Side-chain swaps in a nanobody against Death on curing protein

The target was Death on curing protein from Micromonosporaceae.

Target sequence: MTRFWPDAEDLLLLLSGSTASRTIVRDGGILFAAAARPHAHLLDGRVYPTPIDRAAALLHAIMVWRPLDMWNASLGWMAADVCLERSGLVLDMPAKERMALTDAMASGEVDSVDEIALRLSPYLGMPA

Starting nanobody, numbered sequentially rather than by an antibody scheme: EVQLVESGGGLVQAGGSLRLSCVASGITGDLAFVAWYRQPPGNERDWVATIGKGKTLYADSVKGRFTVSRDNAKNTLYLQMNSLEPEDTATYYCWDIVRQIWGQGTLVTVSS

Predicted complex (target, then binder):
Amino acid sequence: MTRFWPDAEDLLLLLSGSTASRTIVRDGGILFAAAARPHAHLLDGRVYPTPIDRAAALLHAIMVWRPLDMWNASLGWMAADVCLERSGLVLDMPAKERMALTDAMASGEVDSVDEIALRLSPYLGMPA
Amino acid sequence: EVQLVESGGGLVQAGGSLRLSCVASGITGDLAFVAWYRQPPGNERDWVATIGKGKTLYADSVKGRFTVSRDNAKNTLYLQMNSLEPEDTATYYCWDIVRQIWGQGTLVTVSS
């Protein structure tokens, strides 16, 4: 089996079944690009080598490239959660901290996948 | 098998310094996203710092006093703890986030 999560349809399914009755996709090409980003490979291997890097890249793409007309922040965080959970990692990041990082990405204060990944790390510690 | 082993803990007077080590064995490739945690007596584990691919993030309570460094040749992370306070008393653990592996812990006691 070689299908990797996510593809563009996987991202749309995160928004619940109601998205099938109306569409909020602003740019389908950007949606496909965002879904593809964590899977990127160059000659010597994965561009995003850890699950944390992949989730950060996915979150950044959705948040900043805005594939939807609305709810990009919600989609971005749900996608990041699922991406990490599929690798056995639970992101226990409070809504307040998620909002702060969202604002930092929107303003350009944080614009690197490496920095985003690092900021997720305190909330990926061992659960009890 | 991958293992993390902490060392360097002990008894130190307030205001003193200690350097902890976390030695990784059985690792293929670079360590990425390794964190230091501490567990004060009778309390839950608290995050202290994480080193990523080259940068380090610190908890506010230790920022400016603690420094993480890496020696890739020895597969070792260090936690340099300066200006220690009694509140820093805890068992310190290293944690490989991606591999979900804890070390055994090393006890640091800071006396008044």

Every structure and binding outcome described here was computed, and none was measured.

The first design carried L57->Y in the binder's CDR2, where leucine lay against target L118 and P122. The swap was predicted to be tolerated but brought no advantage, so the starting sequence remained the working design. Tyrosine kept both contacts and reached target R119, while binder W95 picked up target L124. There was evidently room for a ring, but more contact did not mean a better interface.

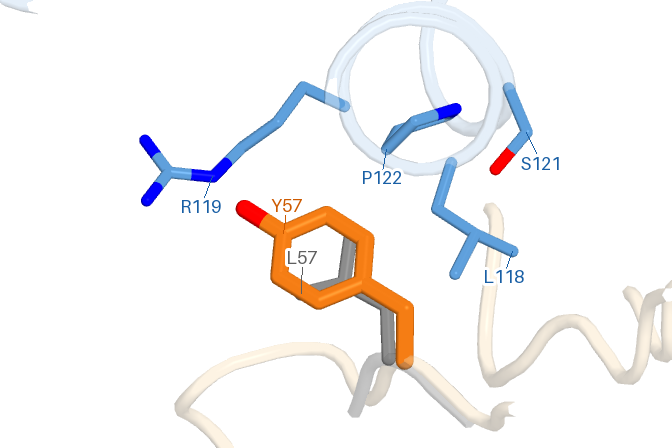
L57->Y beside target L118, R119 and P122, with the old side chain in gray, the new one in orange and target residues in blue. Only one of the repeated predictions is pictured each time, with dashes for its possible hydrogen bonds; only those that persist from model to model count as bonds in the text.

The next design combined K53->V/T56->L/W95->I. In CDR2, K53 formed salt bridges with target D53 and D114, and T56 grazed target L118; in CDR3, W95 rested on target M126. The modelled interface deteriorated sharply, leaving no reliable binding pose. Losing the positive charge or the broad tryptophan ring could have been responsible, but the three swaps could not be separated.

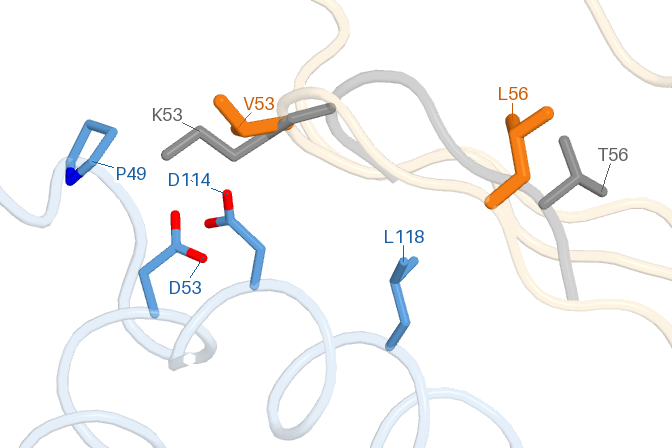
K53->V/T56->L with target P49, D53, D114 and L118.

T50->Q changed a CDR2 threonine that packed against target L118 and S121 and hydrogen-bonded to the serine. The result was a predicted loss, and the nanobody could not be placed with confidence. Glutamine can also form hydrogen bonds, but its polar group lies farther from the backbone and may have overshot a partner so close by.

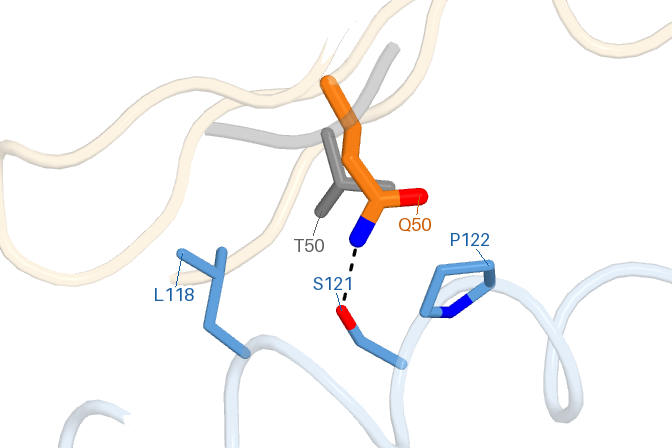
T50->Q near target L118, S121 and P122.

L57->P replaced the leucine on target L118 and P122 with proline. This was predicted to be severely damaging, and no dependable complex emerged. Proline restricts the backbone and lacks an amide hydrogen, so it may have distorted this stretch of CDR2 in a way that leucine and tyrosine did not.

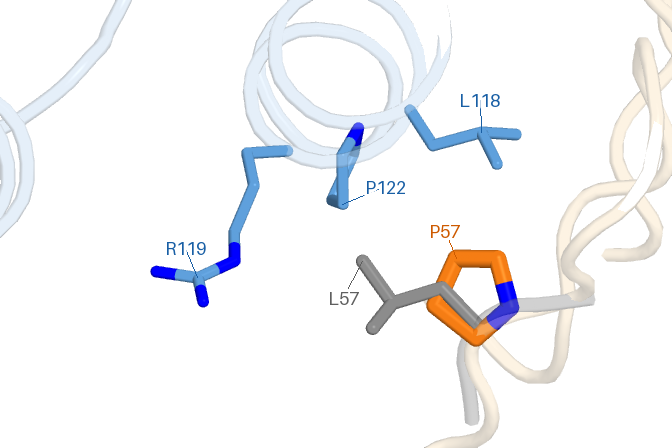
L57->P beside target L118, R119 and P122.

In CDR1, F33->I exchanged the ring that contacted target I52 and A117 for a branched side chain. A large predicted loss followed, with the binding mode left uncertain. Both residues are hydrophobic, which suggested that the reach and flat face of the ring mattered too.

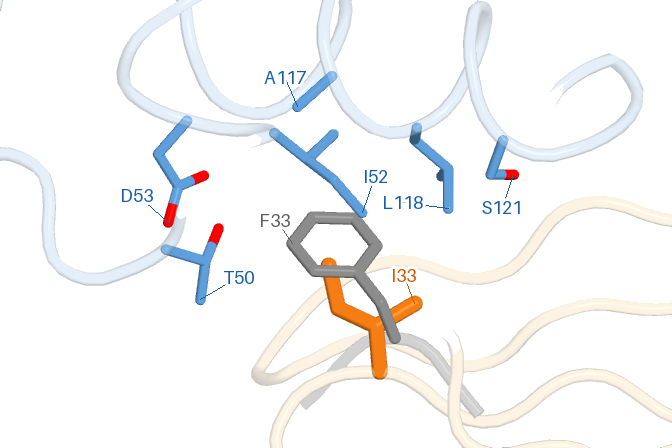
F33->I, laid onto the earlier design's pose, with target I52, D53 and A117.

V98->F altered a CDR3 valine that sat against target T50 and P51. The modelled interface deteriorated greatly and had no well-defined arrangement. A phenyl ring needs much more room than valine and may have crowded this target loop and the start of the adjoining helix.

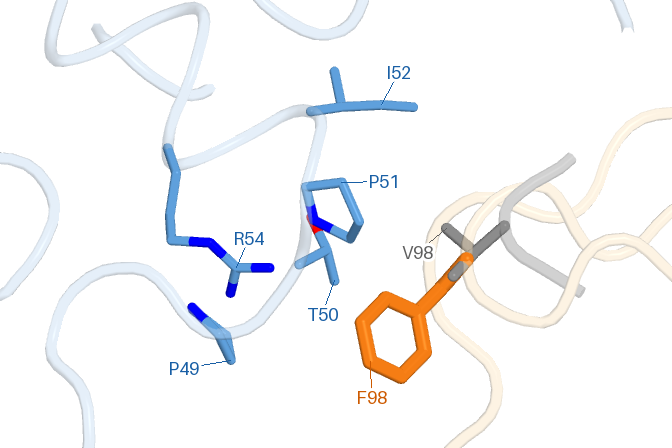
V98->F against target T50, P51 and I52.

V98->L made a smaller change at the same contact with target T50 and P51, adding just one carbon. It too was predicted to be highly damaging, with no trustworthy pose. Together, the two designs suggested that the site suited a compact side chain branching next to the backbone.

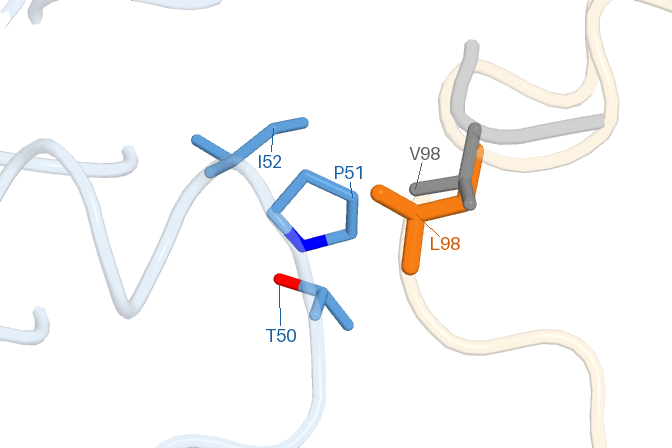
V98->L, laid onto the earlier design's pose, with target T50, P51 and I52.

Next door, I97->V removed one carbon from the isoleucine touching target I52 and L124. The predicted loss was large, and the nanobody's position became uncertain. Valine preserves the branching but shortens the reach, so it probably left this hydrophobic site underfilled.

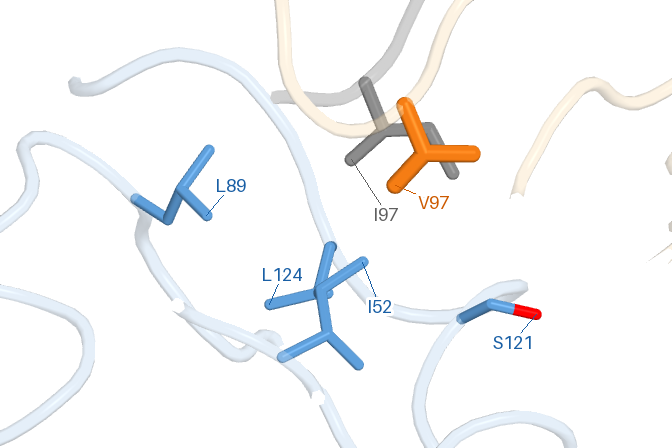
I97->V among target I52, L89, S121 and L124.

F33->G/W95->F/I97->V made three binder side chains smaller. F33 had contacted target I52 and A117, W95 target M126, and I97 target I52 and L124. The modelled interface deteriorated drastically and yielded no convincing pose. Because I97->V had been enough for a large loss on its own, the design revealed little about the other two swaps.

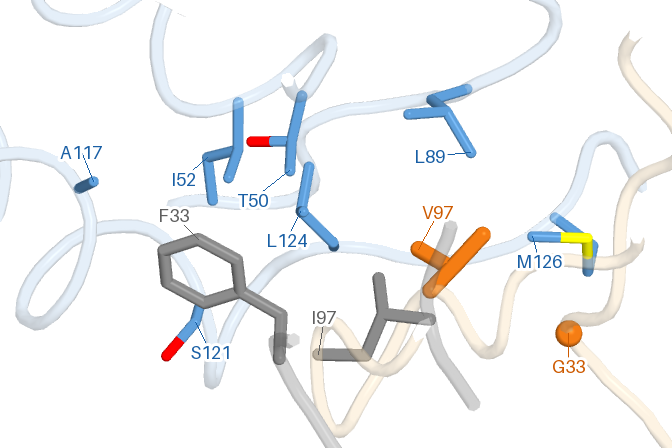
F33->G/I97->V with target I52, A117 and L124.

F33->N/T50->E/T56->D introduced an amide and two acids. The old phenylalanine lay on target I52 and A117, binder T50 engaged target L118 and S121, and binder T56 brushed L118. The combination was predicted to be very damaging, and no pose could be assigned reliably. Lost ring packing and added negative charge near an already acidic surface were plausible causes, though neither was isolated.

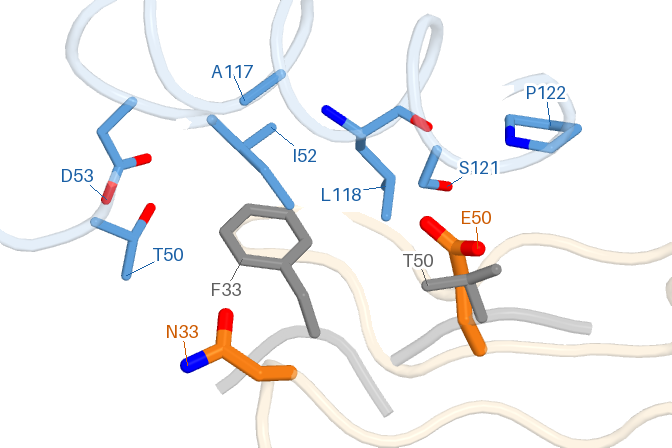
F33->N/T50->E, laid onto the earlier design's pose, with target I52, D53, A117, L118 and S121.

Q100->K changed the CDR3 glutamine resting on target L89. The modelled interface improved, and this became the working design. Lysine kept the L89 contact and added a hydrogen bond to the backbone of target G88. Its long hydrocarbon stem and terminal amine probably let it do both jobs at once. Elsewhere, binder F33 gained contact with target D53 and binder K55 with target L118, while binder K53 lost its salt bridge to target D114.

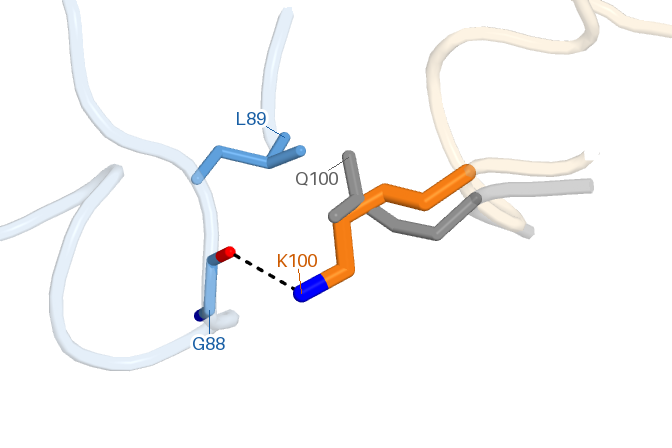
Q100->K beside target G88 and L89.

F33->Y added a hydroxyl to the ring, which by then touched target T50, I52, D53 and A117. The predicted gain was large, and Y33 joined K100 in the working design. Tyrosine no longer contacted target T50, but it kept the other three partners and hydrogen-bonded to D53. It apparently preserved the aromatic packing that isoleucine could not supply while offering a donor to the acidic residue at the edge of the patch.

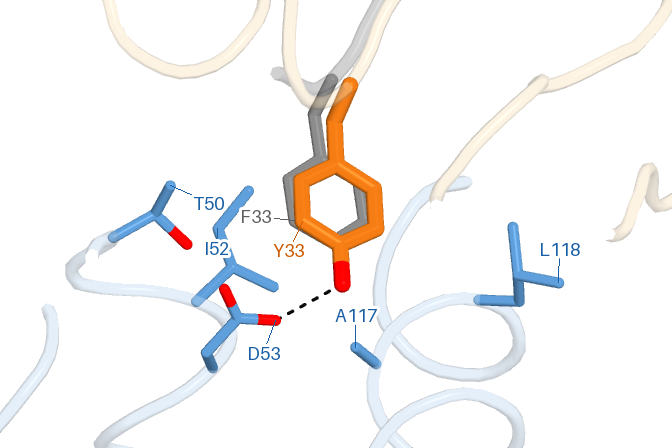
F33->Y with target T50, I52, D53 and A117.

K53->R/K55->G/L57->Y reworked CDR2. At this stage binder K53 and K55 formed salt bridges with target D53 and E115, respectively, and binder L57 lay on target L118 and P122. The set was predicted to be advantageous, and all three swaps were carried forward. Arginine maintained the D53 salt bridge and also packed against that residue and target P49. Glycine gave up the E115 bridge and only skimmed L118, tyrosine added target R119, and binder Y33 regained target T50. The broader arginine head may have helped, but no swap could be credited individually; L57->Y alone had been neutral in the starting sequence.

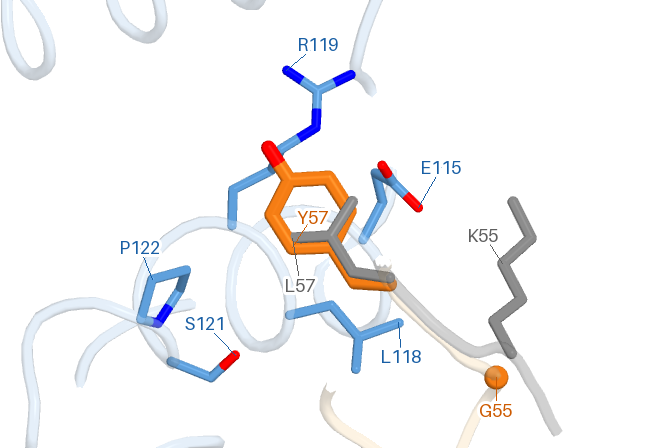
K55->G/L57->Y near target E115, L118, R119 and P122.

The following design carried Y33->G/T50->S/I97->M. Binder Y33 had covered target T50, I52, D53 and A117, binder T50 had met target L118 and S121, and binder I97 had touched target I52, S121 and L124. A large predicted loss resulted, without a credible pose. Removing both the ring and its hydrogen bond to D53 was a likely contributor, so serine and methionine could not be judged separately.

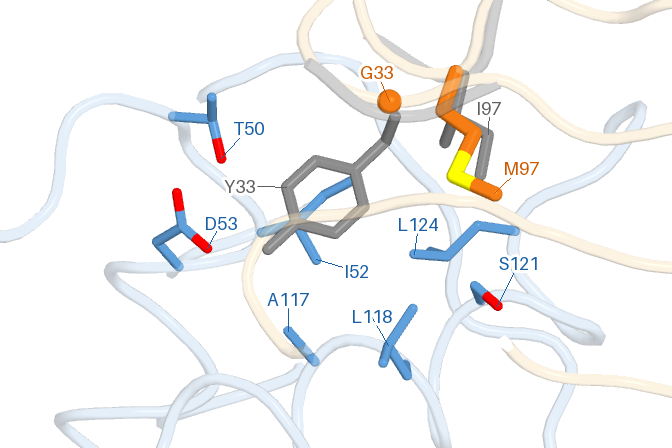
Y33->G/I97->M, laid onto the earlier design's pose, with target I52, D53, A117, S121 and L124.

G29->V added a side chain at a CDR1 position that had no persistent contact with the target. The modelled interface was essentially unchanged, and the working design kept its glycine. Valine found no lasting partner either, consistent with a position outside the binding surface.

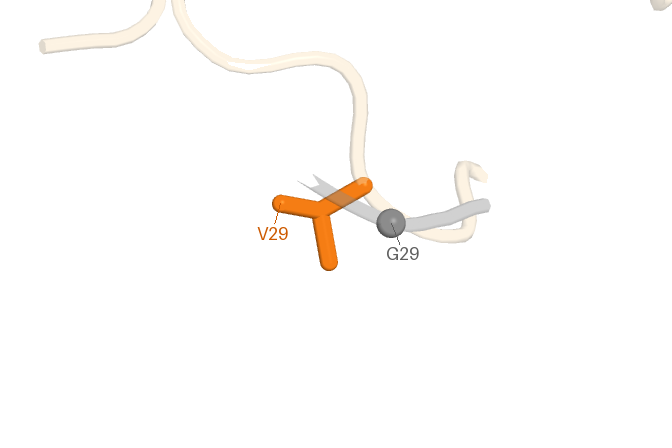
G29->V, with no target residue close enough to be drawn.

T50->Q was then made in the current working design, where the binder's threonine still touched target L118 and hydrogen-bonded to S121. This time the predicted loss was large, and again the pose was unreliable. The gains accumulated elsewhere apparently did not make up for a poor fit here.

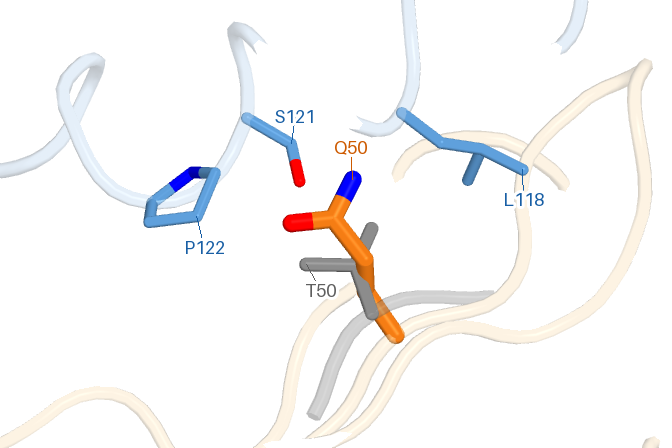
T50->Q, laid onto the earlier design's pose, near target L118, S121 and P122.

T50->I replaced the same threonine, at target L118 and S121, with a similarly branched but larger, nonpolar residue. The modelled interface deteriorated markedly. Isoleucine packed against target S121 and P122, but the hydrogen bond and the L118 contact were gone. Binder V98 also lost target P51, and binder W102 lost target M126. Taken with the glutamine results, this suggested that the site needed both small size and a hydroxyl close to the backbone.

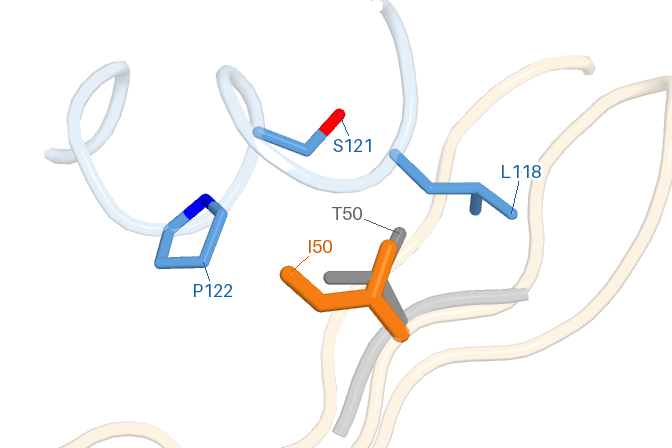
T50->I beside target L118, S121 and P122.

In Y33->R/I51->M/Y57->W, the residues replaced were the binder's tyrosine on target T50, I52, D53 and A117, an isoleucine marginally in contact with target L118, and the tyrosine on target L118, R119 and P122. The design was predicted to be strongly damaging and gave no dependable pose. Arginine might have complemented target D53 without replacing the ring's packing, and tryptophan might have been too bulky, but the cause remained unresolved.

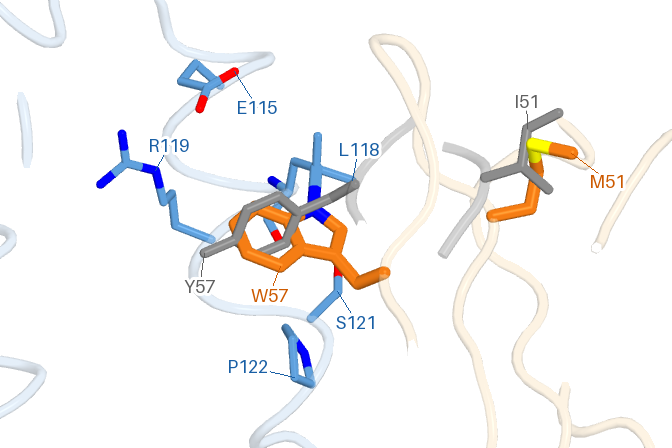
I51->M/Y57->W near target E115, L118, R119 and P122.

The best design overall therefore carried F33->Y/K53->R/K55->G/L57->Y/Q100->K. Its modelled interface was confidently placed and greatly improved over the start.

Final sequence: EVQLVESGGGLVQAGGSLRLSCVASGITGDLAYVAWYRQPPGNERDWVATIGRGGTYYADSVKGRFTVSRDNAKNTLYLQMNSLEPEDTATYYCWDIVRKIWGQGTLVTVSS

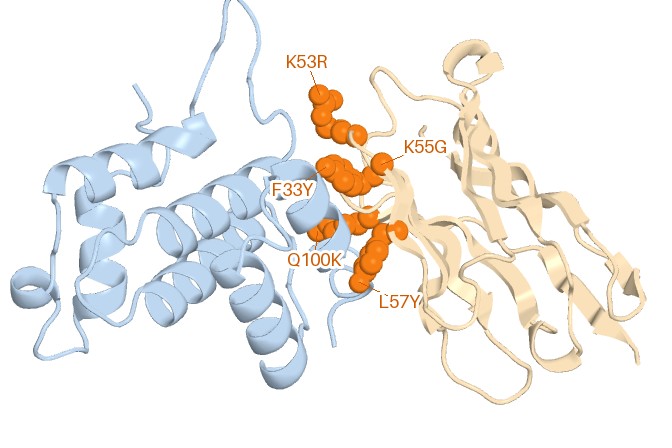
The final complex, with the target in pale blue, the binder in pale orange and the side chains that differ from the start as orange spheres.

For this target, the predictions favored closely fitted hydrophobic packing with well-placed hydrogen bonds. The main binder positions were tyrosine at 33, covering target I52 and A117 and bonding to D53; threonine at 50, bonding to target S121; isoleucine at 97, against target I52 and L124; and valine at 98, against target T50 and P51. Lysine was favored at binder position 100, where it reached the target's G88 backbone. The best design also kept a positive charge at 53 facing target D53, while position 57 accepted leucine or tyrosine over target L118 and P122. Binder Y37, W47, W95 and W102 completed the modelled interface along target P122 to M126, although none was changed on its own.

The predictions argued against removing the ring at binder position 33, lengthening or removing the polar group at 50, placing proline at 57, shortening 97 or enlarging 98. At 97 and 98, a difference of a single carbon was enough for a large predicted loss.